A glutamate on an exposed helix lay at the centre of the binding site, its carboxylate reaching toward a loop of the antibody's heavy chain. It belonged to the target, a STAS/SEC14 domain-containing protein from Paenibacillus, and the binder was an antibody Fv. All structures and binding outcomes described here were computed predictions, not measurements.

Target sequence: MAIVLDESAWPLVTINLGDQFDRETVDEYIAYWEKLLAGKTRFGIMMIQKGERGERPDREVTKLYMDWCKSHKEQISRSCAGIAVVTASSKLLALYKPVTALSTKKVYGCPGNVFAGEAEAQEWLGALLQKNQ

Starting antibody: VH: EVQLVESGGGLVQPGGSLRLSCAASGFTFSSKSMNWVRQAPGKGLEWVSWIPSSGIVTYYADSVKGRFTISRDNAKNSLSLQMNSLRDEDTAVYYCARIPLSKSNKSPSVWGQGTTVTVSS VL: DIQMTQSPSSVSASVGDRVTITCRASQGIYNNRAWYQQKPGKAPKFLIYAISNLASGVPSRFSGSGSGTDFTLTISSLQPEDFATYYCLQRRGALVTFGGGTKVEIK

Structure prediction before any mutation:
């Protein structure tokens, strides 16, 4: 399954990374982050995660992405109003809900949350985007 | 069996336009990022542009930014480079290429034979 | 933009010699460095990826190493078929930068 990047509801961006987080996916995702950051406008990210299908990414790929995030955290925190993970999996919801806000703040410097449905995620991101940050 | 074949090169006047094409075969084109690389006569390799599998985000060398546009048609296994406002310094052999650089990307590097663009009065 | 300095620009060596080619990048990035060989009239051929890994079919006399901003290609015992121009390459996400090239002449 290929990566999906949907800007049709800008400043809300919907992202689905598909079922593999390999080098091709991470190169495209980083390029997309850089496009978003270059625009110098605020946006919110709704991350669609359908389930547990993906294989664990290689250490090299994970390190590449985390190093990029680390070096761009300040830029990300200025432009990204928040990241909402959407999953219909009750298992993933239970796993993510207690930790997502802290981990998102640590990696990206912005608020994070997880929701069962897109409508709730959109409302949450909309509220964040209306704040003067 | 894996092949990239460039076409569309030729002679063009400064300020003119030209569209290069690259036909891909023997691999899953729709899942791979692609590059244009050029080489001026007697000079080294110069990266020109990159496009991911989705085609949504594109990157360009500063020397061509604003003048060149990379695009792809995944249904036709085709990569394109639209070159506008051509200058003498754009004279080169243009290659389409797949450039894998990581252990996690096991697809081999693949380059076409190139197509020649000459920008001359 | 990442700048790449490749040295030497040319080297003249005999069959059997050890040849070392060096690249220095203006910024170091994780494991995204490669080497290409180009013979006259041909497209570049992939030699080494991720600093030190040989591409398929590349003889073991080729090796790569590096750390930080510096990385090298070594040919331990030059052969007649190694007459070519060699390019280093660094990739940071979508951005690809080639070195200026090193012409290896066998005399």
């Amino acid at each position: 399954m290929a990566i999906v990047l949907d800007e049709s509801a800008w400043p809300l961006v919907t992202i689905n990374l598909g079922d593999q987080f390999d080098r091709e996916t991470v190169d495209e995702y980083i390029a997309y982050w850089e496009k978003l950051l270059a625009g110098k406008t605020r946006f919110g990210i709704m991350m669609i995660q359908k389930g547990e299908r993906g294989e664990r990414p290689d250490r090299e790929v994970t390190k590449l992405y985390m190093d990029w995030c680390k070096s761009h955290k300040e830029q990300i925190s200025r432009s990204c109003a928040g990241i909402a993970v959407v999953t219909a999996s009750s298992k993933l919801l239970a796993l993510y809900k207690p930790v997502t806000a802290l981990s998102t703040k640590k990696v990206y410097g912005c608020p994070g949350n997880v929701f069962a449905g897109e409508a709730e995620a959109q409302e949450w991101l909309g509220a964040l985007l209306q704040k003067n940050q | 069996e894996v092949q990239l074949v460039e076409s569309g090169g030729g002679l063009v006047q400064p300020g003119g336009s030209l569209r290069l094409s690259c036909a891909a075969s023997g691999f899953t084109f729709s899942s791979k990022s692609m590059n244009w690389v050029r080489q001026a006569p007697g000079k080294g390799l110069e990266w020109v542009s990159w496009i991911p599998s989705s085609g949504i985000v594109t990157y360009y060398a500063d020397s061509v930014k604003g003048r060149f546009t990379i695009s792809r048609d995944n249904a036709k296994n085709s990569l394109s480079l639209q070159m506008n406002s051509l200058r003498d310094e754009d004279t080169a052999v243009y290659y389409c290429a797949r450039i894998p650089l990581s252990k996690s990307n096991k697809s081999p590097s693949v380059w076409g034979q190139g197509t020649t663009v000459t920008v001359s009065s | 933009d990442i700048q790449m300095t490749q040295s030497p620009s040319s080297v003249s060596a005999s069959v059997g010699d050890r040849v070392t080619i060096t690249c220095r990048a203006s910024q170091g990035i994780y494991n995204n460095r490669a080497w290409y060989q180009q013979k006259p009239g041909k497209a570049p051929k992939f030699l080494i990826y991720a600093i030190s890994n040989l591409a398929s079919g590349v003889p073991s006399r080729f090796s790569g190493s590096g750390s930080g901003t510096d990385f090298t290609l070594t040919i331990s015992s030059l052969q007649p078929e190694d007459f070519a121009t060699y390019y280093c390459l660094q990739r940071r996400g979508a951005l690809v930068t080639f070195g200026g090239g090193t012409k290896v002449e066998i005399k």

Antibody residues are labelled HC (heavy chain) or LC (light chain) and numbered sequentially along each chain. Unlabelled residues belong to the target.

In the starting model, that glutamate, Glu28, accepted hydrogen bonds from HC Ser53 and HC Ser54. Nearby, Glu24 bonded to HC Ser33, Asp27 formed a salt bridge with LC Arg91, and Arg23 bonded to HC Ser102 and LC Asn32. Each mutant was built from and compared with the baseline, the best design up to that point.

## HC S53H

HC S53H, in CDR-H2, was predicted to be detrimental to binding. The serine had donated a hydrogen bond to Glu28, but with histidine the complex could not be modelled reliably. An imidazole ring probably could not reproduce the geometry of the short hydroxyl side chain.

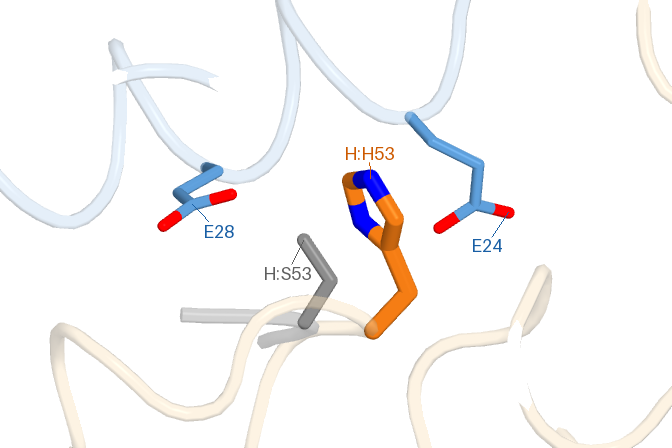
HC S53H is shown beside Glu24 and Glu28, with the old side chain in gray, the new one in orange and target residues in blue. These views use one predicted model apiece and draw its polar contacts as dashes; only those that persist from model to model count as bonds in the text.

## HC S33N

Predicted affinity after HC S33N, in CDR-H1, turned out far higher. Serine had bonded to Glu24 through its backbone and side chain. Asparagine kept the backbone bond, packed against Glu24 and reached that residue's main chain with its amide.

HC Ser53 and HC Ser54 also gained backbone bonds to Glu28, while HC Ile56 replaced HC Val57 against Tyr32. The longer side chain appeared to seat both loops better on the helix. This mutant became the baseline.

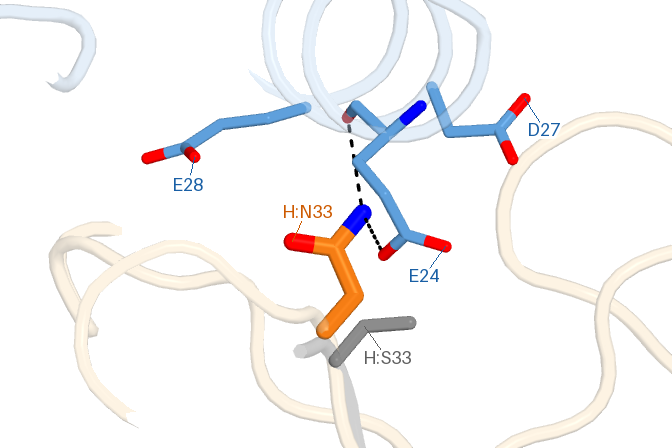
HC S33N is shown with Glu24, Asp27 and Glu28.

## HC S54D/S102F/N105I

HC S54D/S102F/N105I brought a large decline from the baseline in computed affinity. HC Ser54 had bonded to Glu28. In CDR-H3, HC Ser102 had rested on Arg23 and bonded to Glu60, and HC Asn105 had grazed Glu24.

No dependable binding mode emerged. Aspartate may have repelled Glu28, and the hydrophobic replacements may have suited their charged surroundings poorly, but these effects could not be separated.

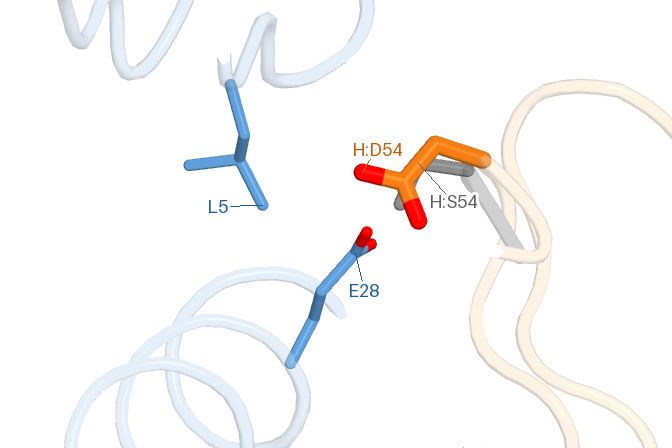
HC S54D is shown near Leu5 and Glu28, with the mutant superimposed on the earlier design's pose.

## HC P52I/V57I/S104T

Applied together, HC P52I/V57I/S104T were predicted to be highly detrimental to binding. In the baseline, HC Pro52 had lain against Glu28, HC Val57 against Ala31 and Lys35, and HC Ser104 against Asp58. Every replacement added bulk, so crowding was plausible, although the mutant's placement was too uncertain to show where.

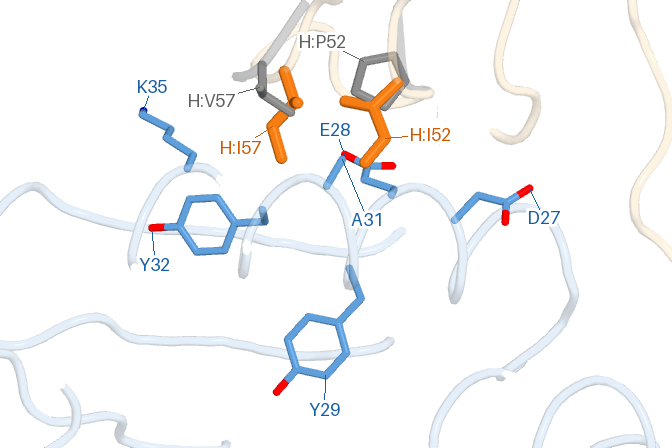
HC V57I and HC P52I are overlaid on the earlier design's pose, near target residues including Glu28, Ala31, Tyr32 and Lys35.

## LC R91K

Modelled affinity after LC R91K, in CDR-L3, was essentially unchanged. Lysine preserved the salt bridge to Asp27 and avoided the arginine's close approach to the similarly charged Arg23. Either cation apparently served, and the baseline kept arginine.

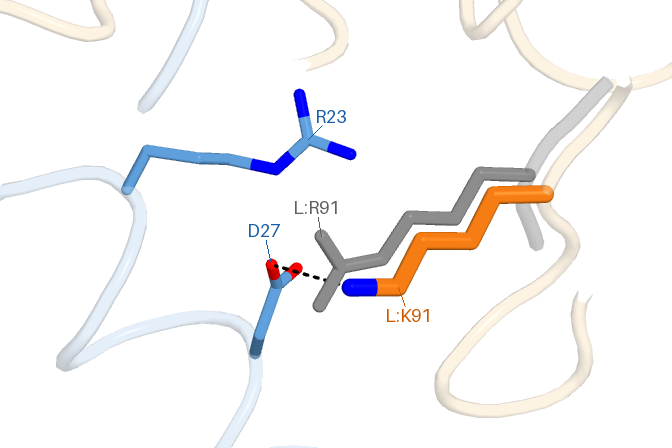
LC R91K is shown with Arg23 and Asp27.

## HC V57D

HC V57D, in CDR-H2, fell far below the baseline in predicted affinity. Valine's packing against Ala31 and Lys35 gave way to a salt bridge with Lys35. Other contacts appeared, including a salt bridge from LC Arg92 to Glu34, but HC Ser53 lost its hold on Glu28 and HC Ser54 lost its backbone bond there. Exposed ion pairs seemed poor compensation for nonpolar packing and an intact hydrogen-bond network.

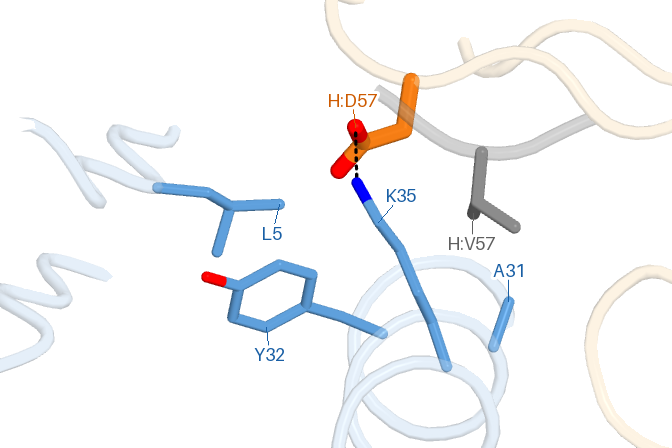
HC V57D is shown among Leu5, Ala31, Tyr32 and Lys35.

## HC R98K

HC R98K, at the base of CDR-H3, was predicted to impair binding. Arginine had only brushed Glu24, and lysine made no lasting contact with the target. HC Ser102 also lost its hydrogen bond to Glu60. Since charge was conserved, the arginine may have mattered chiefly for supporting the loop's shape.

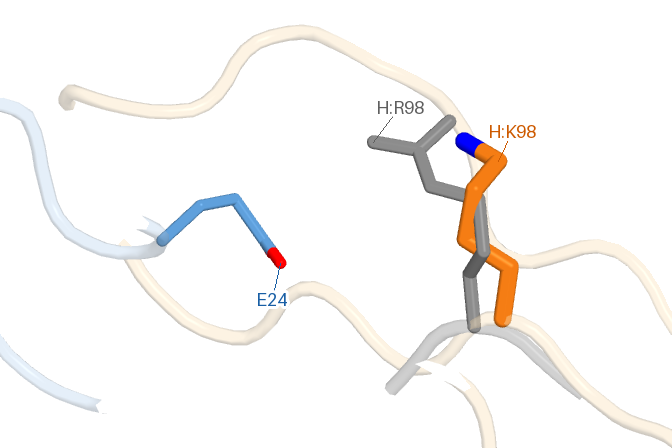
HC R98K is shown near Glu24.

## HC S54H

Computed affinity following HC S54H turned out far lower. Serine had engaged Glu28 through both backbone and hydroxyl, whereas the histidine mutant gave no trustworthy complex. The ring was probably too large for a turn fitted so closely around a carboxylate.

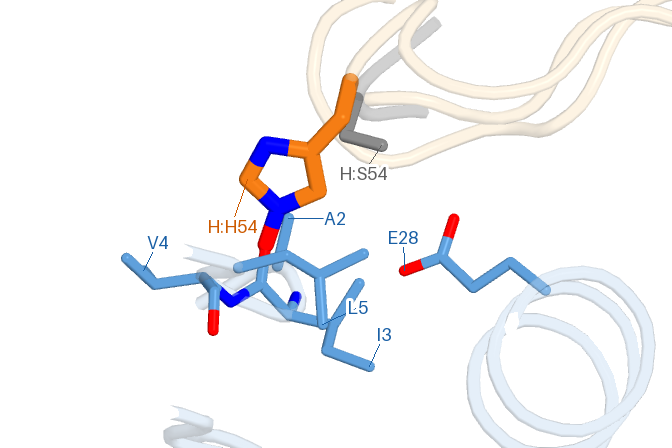
HC S54H is shown with Glu28 and the target segment from Ala2 to Leu5.

## HC S104T

Taken alone, HC S104T in CDR-H3 produced a decline in predicted affinity. Serine had packed against Asp58, which threonine scarcely reached. LC Asn32 switched its hydrogen bond from Arg23 to Glu60, and LC Tyr30 gained contact with Trp68. The added methyl group may have shifted the interface at a net cost.

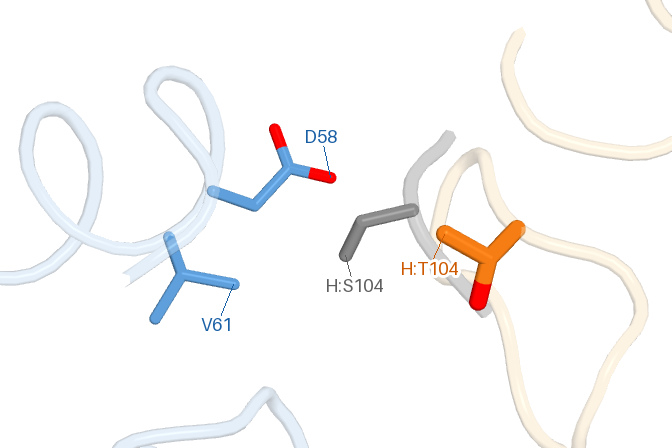
HC S104T is shown beside Asp58 and Val61.

## HC P108L

HC P108L was predicted to be harmful to binding. Neither proline nor leucine made sustained contact with the target, yet HC Ser102 lost its bond to Glu60 and HC Ser104 its packing against Asp58. Proline restricts the backbone, and here it probably helped hold CDR-H3 in position.

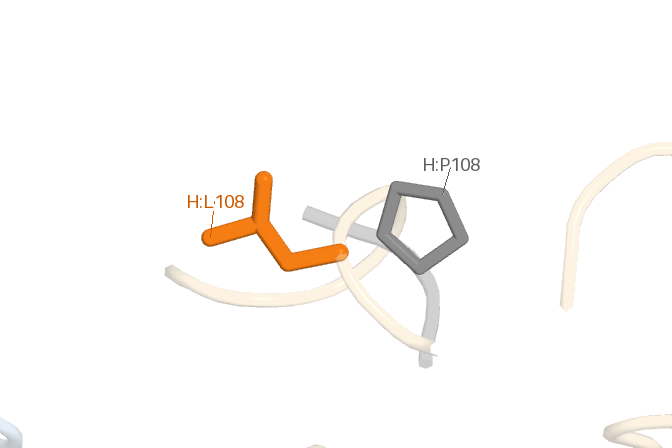
HC P108L is shown with no target residue close enough to be drawn.

## HC P52Y

Expected affinity after HC P52Y was far lower. The compact proline had rested against Glu28, and with tyrosine the antibody could not be placed convincingly. A large aromatic ring likely obstructed the approach of CDR-H2 to the helix.

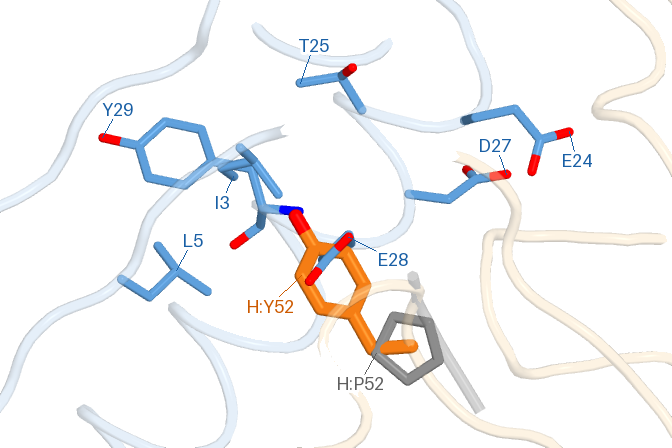
HC P52Y is superimposed on the earlier design's pose, near target residues including Glu24, Thr25, Asp27 and Glu28.

## HC P52G

HC P52G improved on the baseline in predicted affinity. Glycine retained only a trace of proline's contact with Glu28. HC Val57 moved its packing from Lys35 to Tyr32, HC Tyr59 gained a hydrogen bond to the backbone of Ala31, and HC Trp50 no longer lay against Asp27.

Removing the ring may have given the loop room or flexibility to settle, so that the benefit came through its neighbours. The mutation joined HC S33N in the baseline.

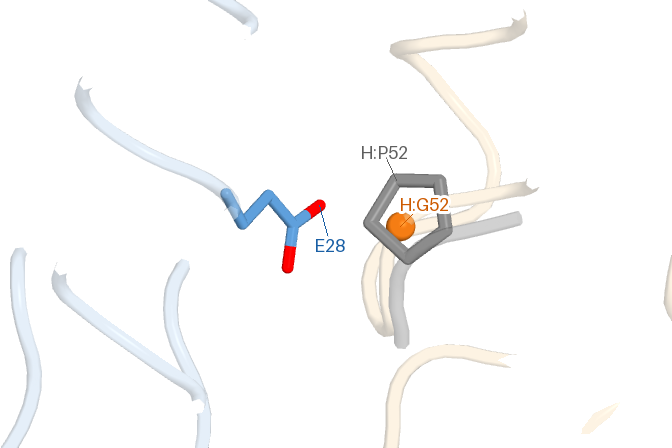
HC P52G is shown beside Glu28.

## HC G52K

Applied to this baseline, HC G52K was predicted to be strongly detrimental to binding. Glycine had just skimmed Glu28, and lysine yielded no reliable complex. Although a cation might complement this acidic surface, lack of space seemed to outweigh charge, as the tyrosine result also suggested.

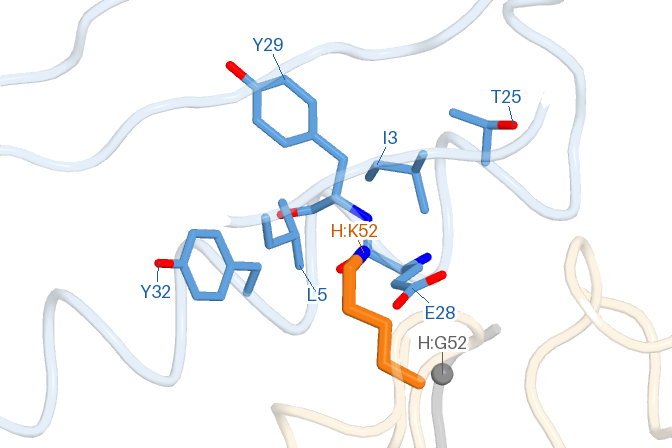
HC G52K is overlaid on the earlier design's pose, near target residues including Thr25, Glu28, Tyr29 and Tyr32.

## LC N32E/R91K/G93F

Modelled affinity following LC N32E/R91K/G93F turned out higher. In CDR-L1, LC Glu32 replaced a hydrogen bond to Arg23 with a salt bridge. In CDR-L3, LC Lys91 kept the bridge to Asp27 without approaching Arg23 closely. Where glycine had made no stable contact, LC Phe93 packed against Asp27 and the hydrophobic Ile30, Leu64 and Trp68. LC Tyr30 also gained a bond to Ser71.

Because LC R91K had been neutral in an earlier background, the new ion pair and aromatic packing were plausible sources of the gain, but neither was tested alone. All three mutations were carried forward.

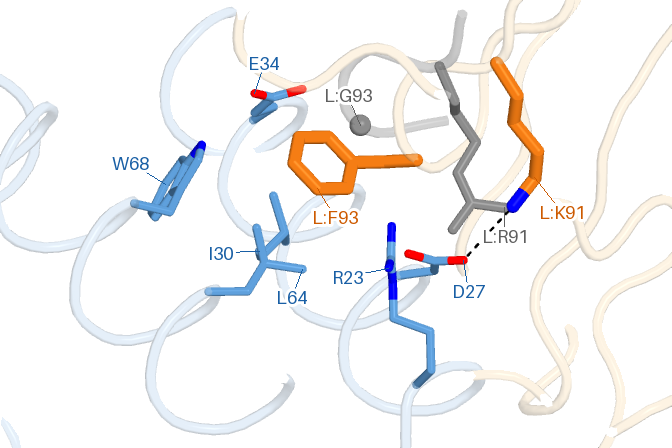
LC G93F and LC R91K are shown with Arg23, Asp27, Ile30, Glu34, Leu64 and Trp68.

## HC K32S/S53Y/Y59F

HC K32S/S53Y/Y59F caused a steep decline in computed affinity. Shortening HC Lys32 removed its packing against Glu24. HC Tyr53 lay against Glu24, Thr25 and Glu28 and bonded to Thr25, but gave up serine's bonds to Glu28. HC Phe59 packed against Ala31, Glu34 and Lys35, yet lacked the hydroxyl that had bonded to the target's backbone.

HC Asn33 also lost a bond to Glu24. Exchanging polar bonds for packing appeared costly here, although no single mutation could be blamed.

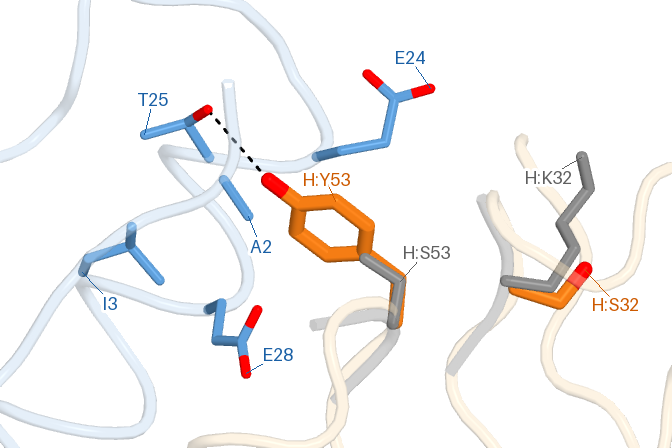
HC S53Y and HC K32S are shown near Ala2, Ile3, Glu24, Thr25 and Glu28, with the old binder superimposed on the new pose.

## HC S54T

HC S54T was predicted to be neutral for binding. Threonine kept serine's bonds to Glu28 and its contact with Leu5, and added packing against Ile3 and Glu28. Meanwhile, HC Val57 lost its packing against Glu28 and HC Asn105 against Glu24. Retaining a hydroxyl on a small side chain probably explained the tolerance, and the baseline kept serine.

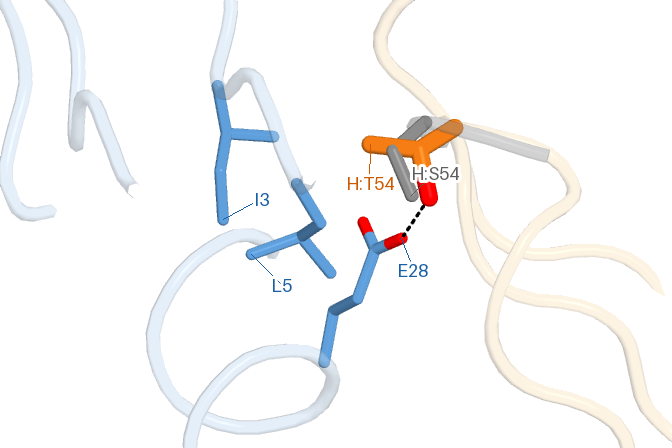
HC S54T is shown with Ile3, Leu5 and Glu28.

## The resulting design

The best design combined HC S33N/P52G with LC N32E/R91K/G93F. It was predicted to bind far better than the starting antibody, and its interface was modelled with confidence.

Final antibody: VH: EVQLVESGGGLVQPGGSLRLSCAASGFTFSSKNMNWVRQAPGKGLEWVSWIGSSGIVTYYADSVKGRFTISRDNAKNSLSLQMNSLRDEDTAVYYCARIPLSKSNKSPSVWGQGTTVTVSS VL: DIQMTQSPSSVSASVGDRVTITCRASQGIYNERAWYQQKPGKAPKFLIYAISNLASGVPSRFSGSGSGTDFTLTISSLQPEDFATYYCLQKRFALVTFGGGTKVEIK

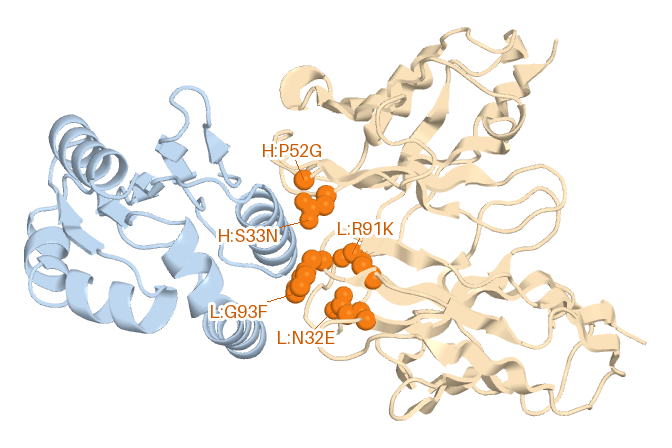
The whole final complex is shown with the target in pale blue, the binder in pale orange and side chains that differ from the start as orange spheres.

## What the target favored

The predictions favored closely fitted hydrogen-bond donors along the acidic helix: asparagine at HC 33 for Glu24, and serine at HC 53 with serine or threonine at HC 54 for Glu28. Glycine did best at HC 52. Around Ala31, the preferred design retained nonpolar packing from HC Val57 and hydrogen bonding from HC Tyr59.

On the light chain, the favored combination placed an acid at LC 32 opposite Arg23, a cation at LC 91 opposite Asp27, and an aromatic ring at LC 93 against Ile30, Leu64 and Trp68.

The predictions disfavored bulky side chains at HC 52 to 54, an acid at HC 57, and the replacements tried for HC Arg98, HC Ser104 and HC Pro108, which appeared to help position CDR-H3. New contacts did not rescue predicted binding in mutants that gave up hydrogen bonds to Glu28.